# Changing an antibody Fv against UPF0235 protein HZ993_11205

Target, bacterial UPF0235 protein HZ993_11205 (possibly one domain): MTPSRPRNATGDTFFAWDGDTLVVNILGKPAASKDAIGKPMGTQLKVSVTAAPKDGKATDHMVRFLAPLFGVAVADIEVVFGQESIHKQLRIKAPKKLPAVFSV

Starting Fv, heavy chain (HC) and light chain (LC): VH: QVQLQQSAAELARPGASVKMSCKASGYNFAFGRMHWVKQRPGQGLEWIGYISVSYDIAEYNQNFKDKTTLTADKSSSTAYMQLNSLTSEDSAVYYCARDRGRYRLDYWGQGTLVTVSA VL: DIVLTQSPASLAVSLGQRATISCRASESVSYKGKNYLNWFQQTPGQPPKLLIYGASKLASGVPARFSGSGSGTDFSLNIHPMEEDDTAMYFCQQGVKSPVTFGGGTKLEIK

Here is the predicted structure of the unmutated complex.
Amino acid sequence: MTPSRPRNATGDTFFAWDGDTLVVNILGKPAASKDAIGKPMGTQLKVSVTAAPKDGKATDHMVRFLAPLFGVAVADIEVVFGQESIHKQLRIKAPKKLPAVFSV
Amino acid sequence: QVQLQQSAAELARPGASVKMSCKASGYNFAFGRMHWVKQRPGQGLEWIGYISVSYDIAEYNQNFKDKTTLTADKSSSTAYMQLNSLTSEDSAVYYCARDRGRYRLDYWGQGTLVTVSA
Amino acid sequence: DIVLTQSPASLAVSLGQRATISCRASESVSYKGKNYLNWFQQTPGQPPKLLIYGASKLASGVPARFSGSGSGTDFSLNIHPMEEDDTAMYFCQQGVKSPVTFGGGTKLEIK
Repeated sequence: MTPSRPRNATGDTFFAWDGDTLVVNILGKPAASKDAIGKPMGTQLKVSVTAAPKDGKATDHMVRFLAPLFGVAVADIEVVFGQESIHKQLRIKAPKKLPAVFSV
Repeated sequence: QVQLQQSAAELARPGASVKMSCKASGYNFAFGRMHWVKQRPGQGLEWIGYISVSYDIAEYNQNFKDKTTLTADKSSSTAYMQLNSLTSEDSAVYYCARDRGRYRLDYWGQGTLVTVSA
Repeated sequence: DIVLTQSPASLAVSLGQRATISCRASESVSYKGKNYLNWFQQTPGQPPKLLIYGASKLASGVPARFSGSGSGTDFSLNIHPMEEDDTAMYFCQQGVKSPVTFGGGTKLEIK
């Protein structure tokens, strides 16, 4: 059973649904003291990772960090753009869980 | 079903500007990226750029950054391209195309013909 | 900019035979184990139609007689068996690096 879709599926928030796929706009914070999901900032969700911002490694680390939080495999998360940028978009296929920030 | 409906052909004089539209339906436009591609008669395809609708950020091919402006209106699910300072070199068909991620352009509009003549 | 060179520029193939179109990139279009190389078909007066994405994956609604192969810098589009409706221009496109670029095209027609 998939989770109920949260309200605010407009372009004025940091996420939207495309069928069973969750699309999330990310503002990446590499080289942070810990891995964490932060607060929404307009159309972006802050996500901190400890990995350095080099050669897309921070993004790879972020995907590994996020996968269990959404109850999916790493392969179920696609980096749509921003592999080497702090502004990125992820597609998360058929999440089994949603972090609290998606529930308002 | 995804559809991209482009605005009608434009006839313009050198030095003028035209603004064309691409109305999207059948998917979440606000979280999408819309690309624009130029095709001159009998020639290949040339990428102009895209707009990331939710970020309101455009990326341009360097050859077009001073020629074009890409915008979008989330409320009408419409992307726009304005061409400025038209010359005969701008006479072409201009396509909008949806980005399915990783520059996979899986749905295209029917094209807008721009004809620039004195 | 990544230059995509298609060969041949023009190709005539008998019905039922194999057509092979090559695309060579000036630098690798592979990144983190994925090939950012797509193929498009364009008939006159129509927009391009996506045939193949990720070098080898068939787009929705595209017949199985179309196939793609290759990696890195060297890619091929195969059409077998050749049918009348396959008369068109074919373009490769890379999306690994901005700006997005297209090959110069290959005109395919029935011999």

The site lies mostly on target strands, which mix hydrophobic residues such as Phe15, Val23 and Phe81 with polar and charged ones such as Asp18, Asn25 and Arg91. Numbering is sequential along each chain, with no antibody scheme applied. All structures and binding outcomes here are computer predictions, not measurements.

## Trial 1: HC R102L + LC K32Y

Once HC R102L + LC K32Y is introduced, the predicted interaction weakens. CDR-H3 and CDR-L1 each lose a positive charge. Neither the start nor the variant is placed reliably on the target, so contacts cannot explain the result.

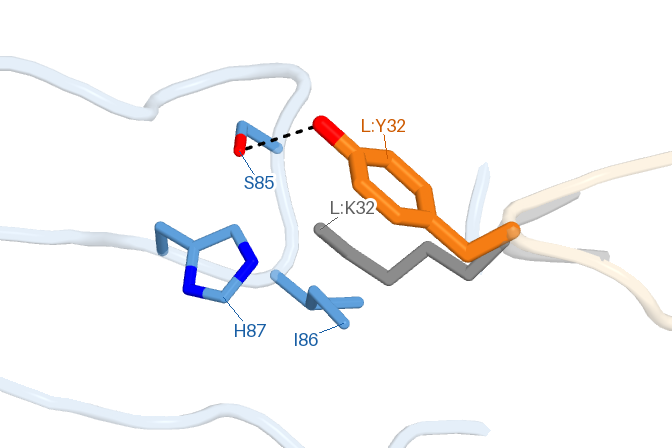
LC K32Y near target Ser85, Ile86 and His87, with the old binder laid onto the new pose (old side chain gray, new orange, target blue). These views use one predicted model apiece and draw its polar contacts as dashes; the text follows the consensus of the predictions, so the two can differ.

## Trial 2: HC N28H + LC Y31H

With HC N28H + LC Y31H, the Fv becomes a weaker predicted binder. Histidine replaces an amide in CDR-H1 and a phenol in CDR-L1, and the binding mode stays uncertain.

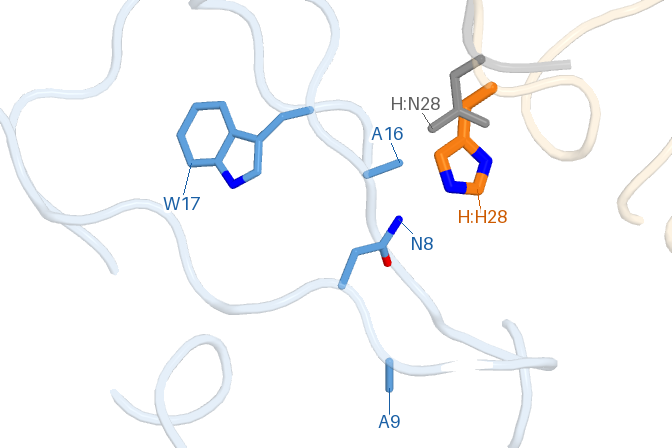
HC N28H with target Asn8, Ala9, Ala16 and Trp17.

## Trial 3: HC F31L + HC R102Y

If HC F31L + HC R102Y is introduced, the computed verdict is impairment. CDR-H1 loses an aromatic ring and CDR-H3 gains one, with no dependable contacts to interpret.

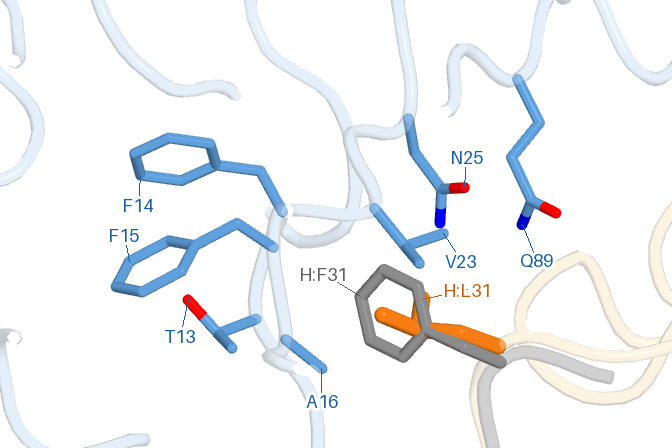
HC F31L with target Phe14, Phe15, Val23 and Asn25.

## Trial 4: HC F31V + LC Y31R

After HC F31V + LC Y31R, the modelled interaction weakens. Two rings give way to a small branched group and a cation, and the docking remains unsettled.

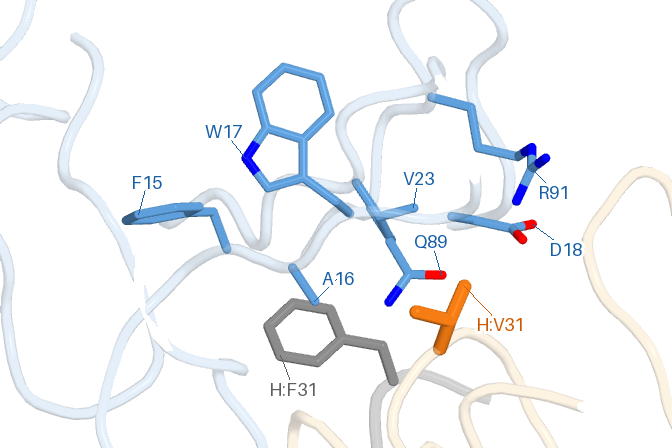
HC F31V with target Phe15, Ala16, Trp17 and Val23.

## Trial 5: HC F31T + HC R102V

HC F31T + HC R102V makes the Fv a weaker binder in the prediction. Both side chains become short and β-branched, again without a trustworthy placement.

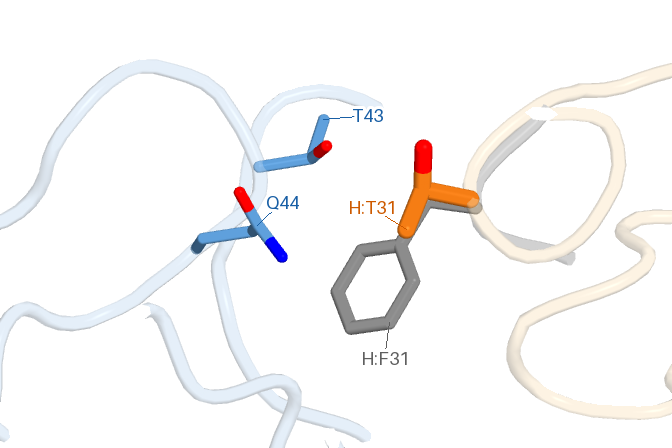
HC F31T near target Thr43 and Gln44, with the old binder laid onto the new pose.

## Trial 6: HC R33G + HC S54G

For HC R33G + HC S54G, the predicted verdict is impairment. Glycines remove side chains from CDR-H1 and CDR-H2 and may loosen both loops, though the model is too uncertain to tell.

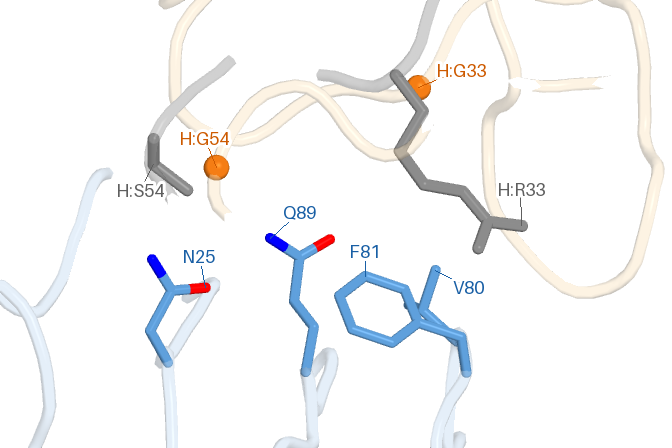
HC R33G + HC S54G with target Asn25, Val80, Phe81 and Gln89.

## Trial 7: HC R33P + HC R102W

Once HC R33P + HC R102W is introduced, the computed interaction weakens. A rigid proline and a bulky indole replace two arginines, and no clear binding mode emerges.

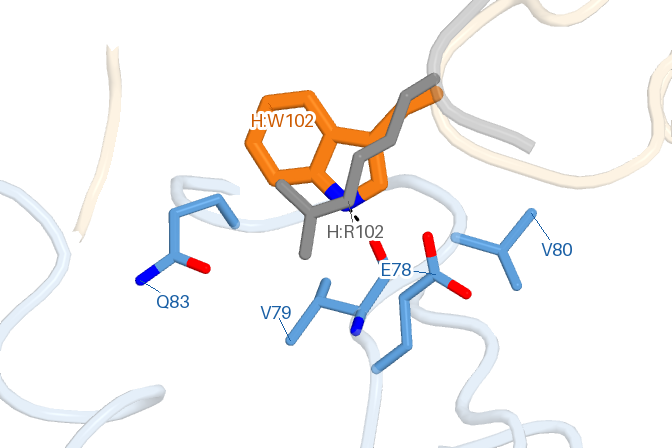
HC R102W with target Glu78, Val79, Val80 and Gln83.

## Trial 8: HC F31M + HC Y55R

With HC F31M + HC Y55R, the Fv is expected to bind less tightly. Flexible chains replace rings in CDR-H1 and CDR-H2, and the contacts remain unresolved.

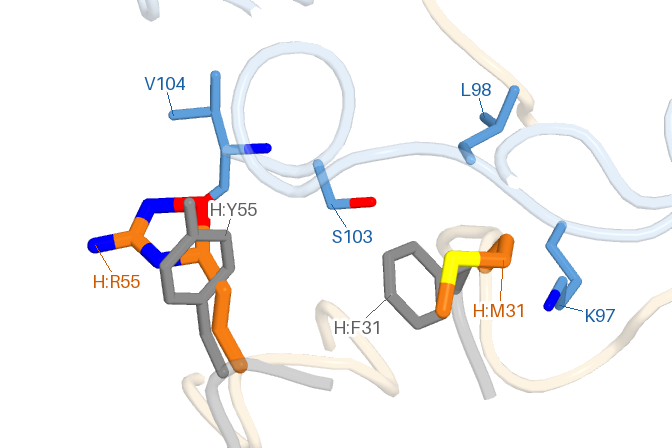
HC F31M + HC Y55R near target Lys97, Leu98, Ser103 and Val104, with the old binder laid onto the new pose.

## Trial 9: HC S52K + LC Y31L

If HC S52K + LC Y31L is introduced, predicted binding is impaired. CDR-H2 gains a long cation and CDR-L1 loses a phenol, with no reliable structure to explain the loss. The start is still the running best.

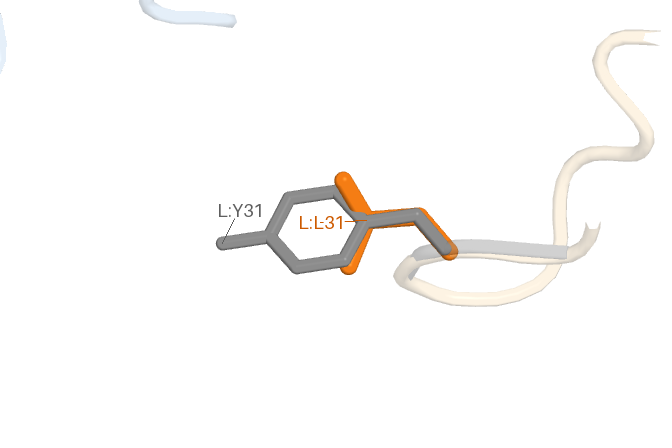
LC Y31L, with the old binder laid onto the new pose and no target residue close enough to draw.

## Trial 10: HC N28T + HC R33K

Once HC N28T + HC R33K is introduced, the predicted interaction strengthens greatly, and both changes carry forward in a new running best. The Fv now settles into a definite pose. In CDR-H1, HC Thr28 grazes target Ala16 and Trp17, while HC Lys33 hydrogen-bonds to the backbone of target Val80. Lysine keeps arginine's charge with a smaller head group, which may fit better against this strand. Neither change is tested alone, so the gain belongs to the pair.

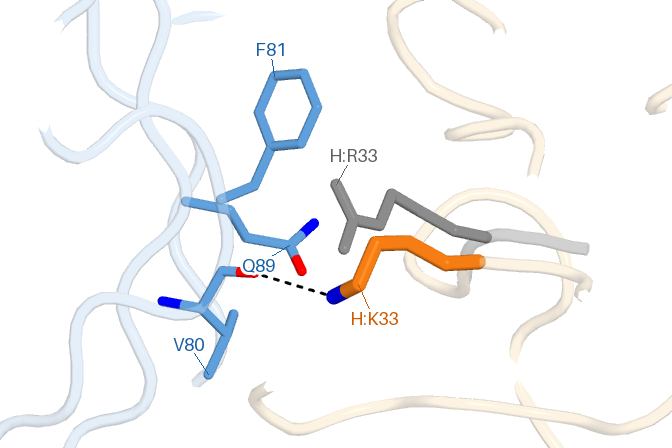
HC R33K with target Val80, Phe81 and Gln89.

## Trial 11: HC F31V + HC R102F

With HC F31V + HC R102F, the Fv becomes a far weaker predicted binder. In the running best, HC Phe31 rests against target Gly11, Phe14, Phe15, Ala16, Val23 and Asn25, and its backbone hydrogen-bonds to target Gln89. HC Arg102 leans on target Val79. The variant loses the defined pose, possibly because valine cannot cover that broad, largely hydrophobic patch.

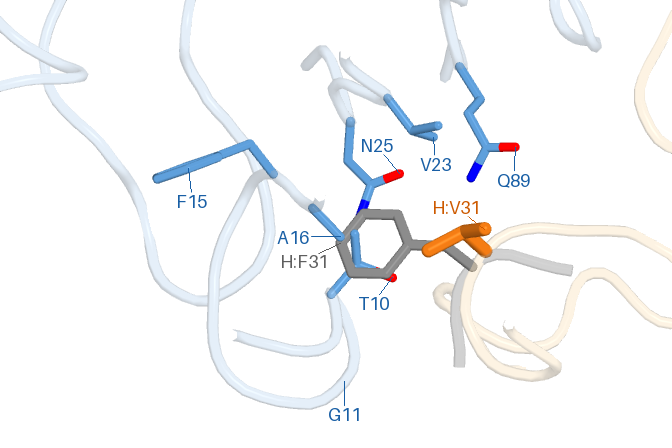
HC F31V with target Phe15, Ala16, Val23, Asn25 and Gln89.

## Trial 12: HC Y55L + LC Y31G

For HC Y55L + LC Y31G, the computed verdict is severe impairment. HC Tyr55 lies against target Asn25, Gln44, Phe81, His87 and Lys88, hydrogen-bonding to Gln44 and to the backbones of Ile26 and Lys88. Leucine still meets target Asn25, Gln44 and Phe81 but makes none of those bonds, which suggests that grease alone is insufficient here.

LC Gly31 gives up a glancing contact with target Gln83, and HC Ile57 shifts from target Phe81 to His87. New contacts from HC Phe31 to target Thr13 and from the HC Arg100 backbone to target Arg91 do not compensate.

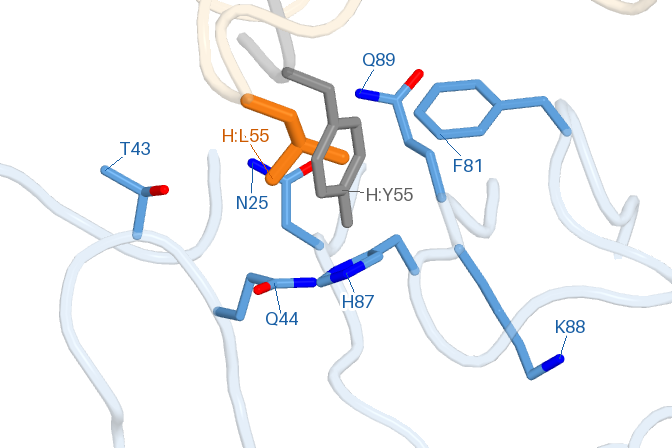
HC Y55L with target Asn25, Gln44, Phe81, His87 and Lys88.

## Trial 13: HC Y50T + HC Y55D

After HC Y50T + HC Y55D, the modelled interaction weakens sharply and the pose becomes uncertain. Both CDR-H2 tyrosines contact target Phe81 in the running best. Short polar replacements probably cover its ring poorly, and aspartate likely cannot reach HC Tyr55's hydrogen-bond partners.

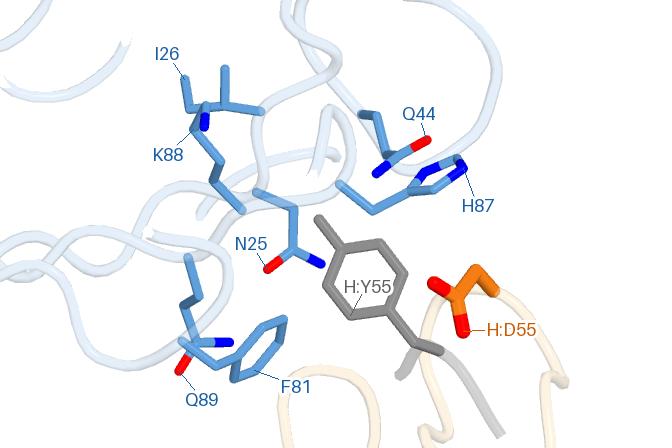
HC Y55D with target Asn25, Ile26, Gln44, Phe81 and Lys88.

## Trial 14: HC F31S + LC K32D

HC F31S + LC K32D makes the Fv a much weaker predicted binder, with no settled placement. Serine offers the hydrophobic patch little surface. LC Lys32 forms a salt bridge with target Asp60, which an aspartate would tend to repel. Either could explain the loss.

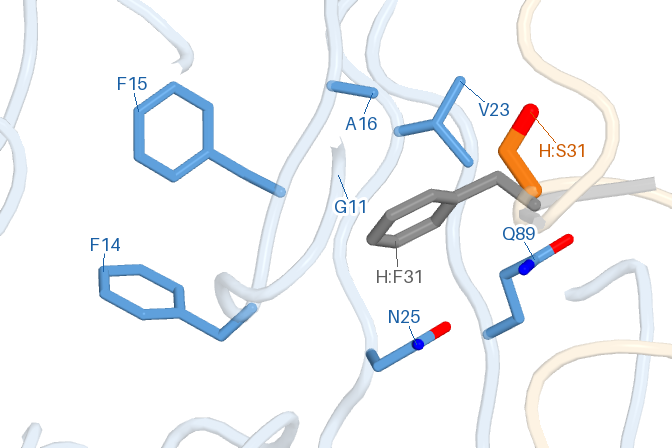
HC F31S with target Phe14, Phe15, Val23 and Asn25, with the variant laid onto the earlier design's pose.

## Trial 15: HC F31V + HC Y55Q

If HC F31V + HC Y55Q is introduced, predicted binding is greatly impaired and the docking turns unreliable. Two extensively engaged rings go at once. Glutamine can hydrogen-bond, but presumably lacks the broad face that tyrosine sets among its target neighbours.

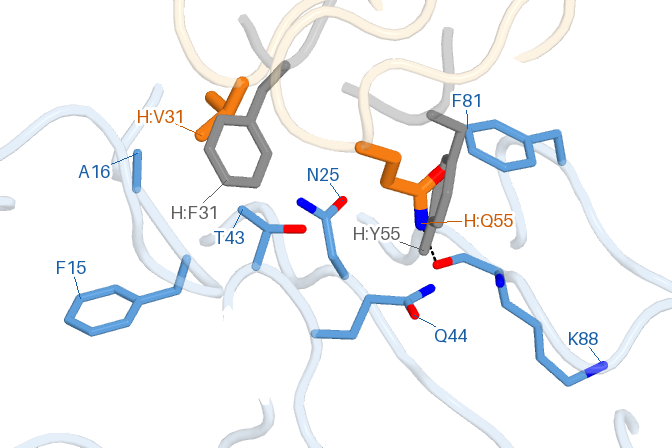
HC F31V + HC Y55Q with target Phe15, Ala16, Asn25, Gln44 and Phe81.

## Trial 16: HC Y50F + LC Y31G

Once HC Y50F + LC Y31G is introduced, the computed interaction weakens greatly. HC position 50 loses only a hydroxyl, yet both it and HC Ile57 part from target Phe81. LC Gly31 makes no lasting contact, and the HC Arg100 backbone gains a hydrogen bond to target Arg91. Trial 12 shares LC Y31G and these side effects on HC Ile57 and HC Arg100, so the glycine may be partly responsible.

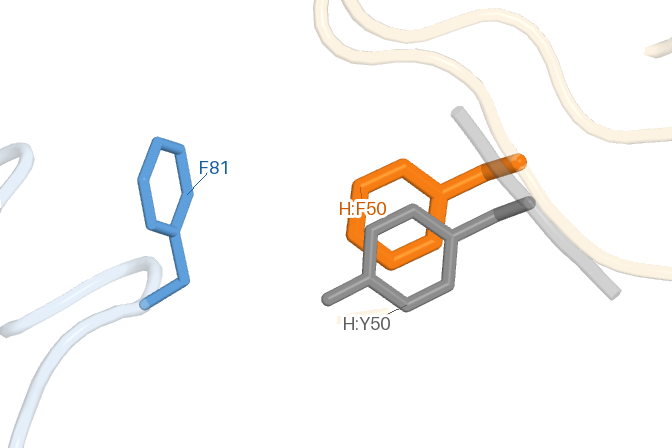
HC Y50F with target Phe81.

## Trial 17: HC F31I + LC Y31H

With HC F31I + LC Y31H, the Fv is expected to bind far less tightly, and its position becomes unclear. Isoleucine is hydrophobic but not flat, so shape may matter on the patch around target Phe15. Histidine also replaces the tyrosine that brushes target Gln83, leaving the cause ambiguous.

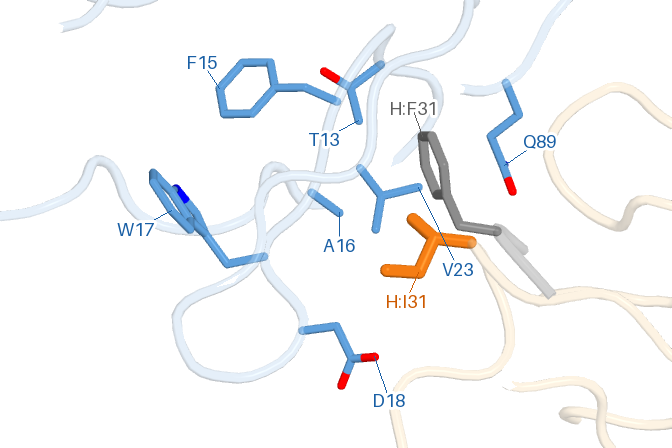
HC F31I with target Phe15, Ala16, Trp17 and Val23.

## Trial 18: HC Y50M + HC D106A

For HC Y50M + HC D106A, the predicted verdict is improvement, and both changes are kept. HC Met50 preserves the contact with target Phe81, as suits a flexible, sulfur-bearing chain beside a ring. HC position 106, in CDR-H3, has no lasting target contact before or after.

HC Arg98, however, gains a salt bridge with target Asp18, perhaps freed by the loss of the nearby acid. There are apparent costs: HC Arg98 and HC Arg104 approach the like-charged target Arg91, and HC Tyr55 loses its bond to target Ile26. The changes' separate shares are unknown.

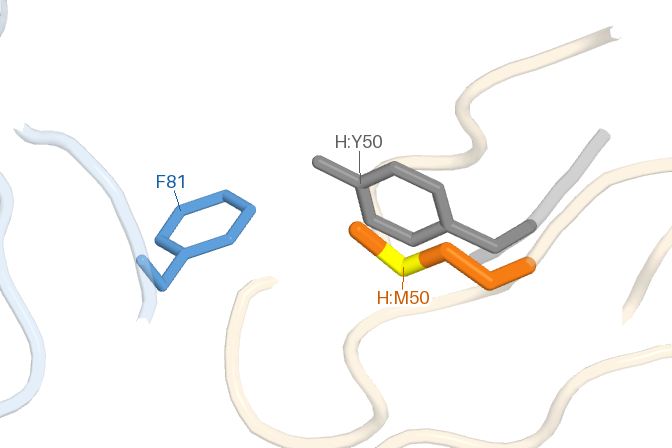
HC Y50M with target Phe81.

## The overall best design

The best design carries HC N28T + HC R33K + HC Y50M + HC D106A. It is predicted to bind far better than the start, with moderate confidence in the interface.

Final Fv: VH: QVQLQQSAAELARPGASVKMSCKASGYTFAFGKMHWVKQRPGQGLEWIGMISVSYDIAEYNQNFKDKTTLTADKSSSTAYMQLNSLTSEDSAVYYCARDRGRYRLAYWGQGTLVTVSA VL: DIVLTQSPASLAVSLGQRATISCRASESVSYKGKNYLNWFQQTPGQPPKLLIYGASKLASGVPARFSGSGSGTDFSLNIHPMEEDDTAMYFCQQGVKSPVTFGGGTKLEIK

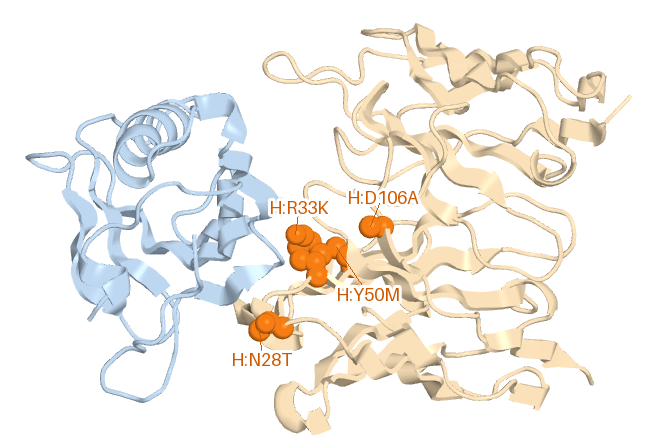
The whole final complex, with the target pale blue, the binder pale orange and side chains that differ from the start as orange spheres.

## What this target wants

The predictions favor two aromatic anchors. HC Phe31 covers target Thr13 to Ala16, Val23 and Asn25. HC Tyr55 combines ring contacts with hydrogen bonds to target Gln44 and the Lys88 backbone. Around them, HC Met50, Ser52 and Ile57 gather on target Phe81, HC Ser54 hydrogen-bonds to target Asn25, and HC Thr28 meets target Ala16. HC Lys33 arrives with Thr28 in the large gain, although its bond to target Val80 is not among the final contacts.

The models also favor well-placed cations. HC Arg98 and Arg100 pair with target Asp18, despite the nearby target Arg91, and neutral HC Ala106 may help. HC Arg102 lies along target Glu78 and Val80. LC Lys32 pairs with target Asp60, and LC Lys34 bonds to the target Ala75 backbone.

The predictions argue against non-aromatic side chains at HC 31 or HC 55, an acid at LC 32, and replacing HC Arg102 or LC Tyr31. Every change is tested in a pair, so these are consistent patterns rather than isolated effects.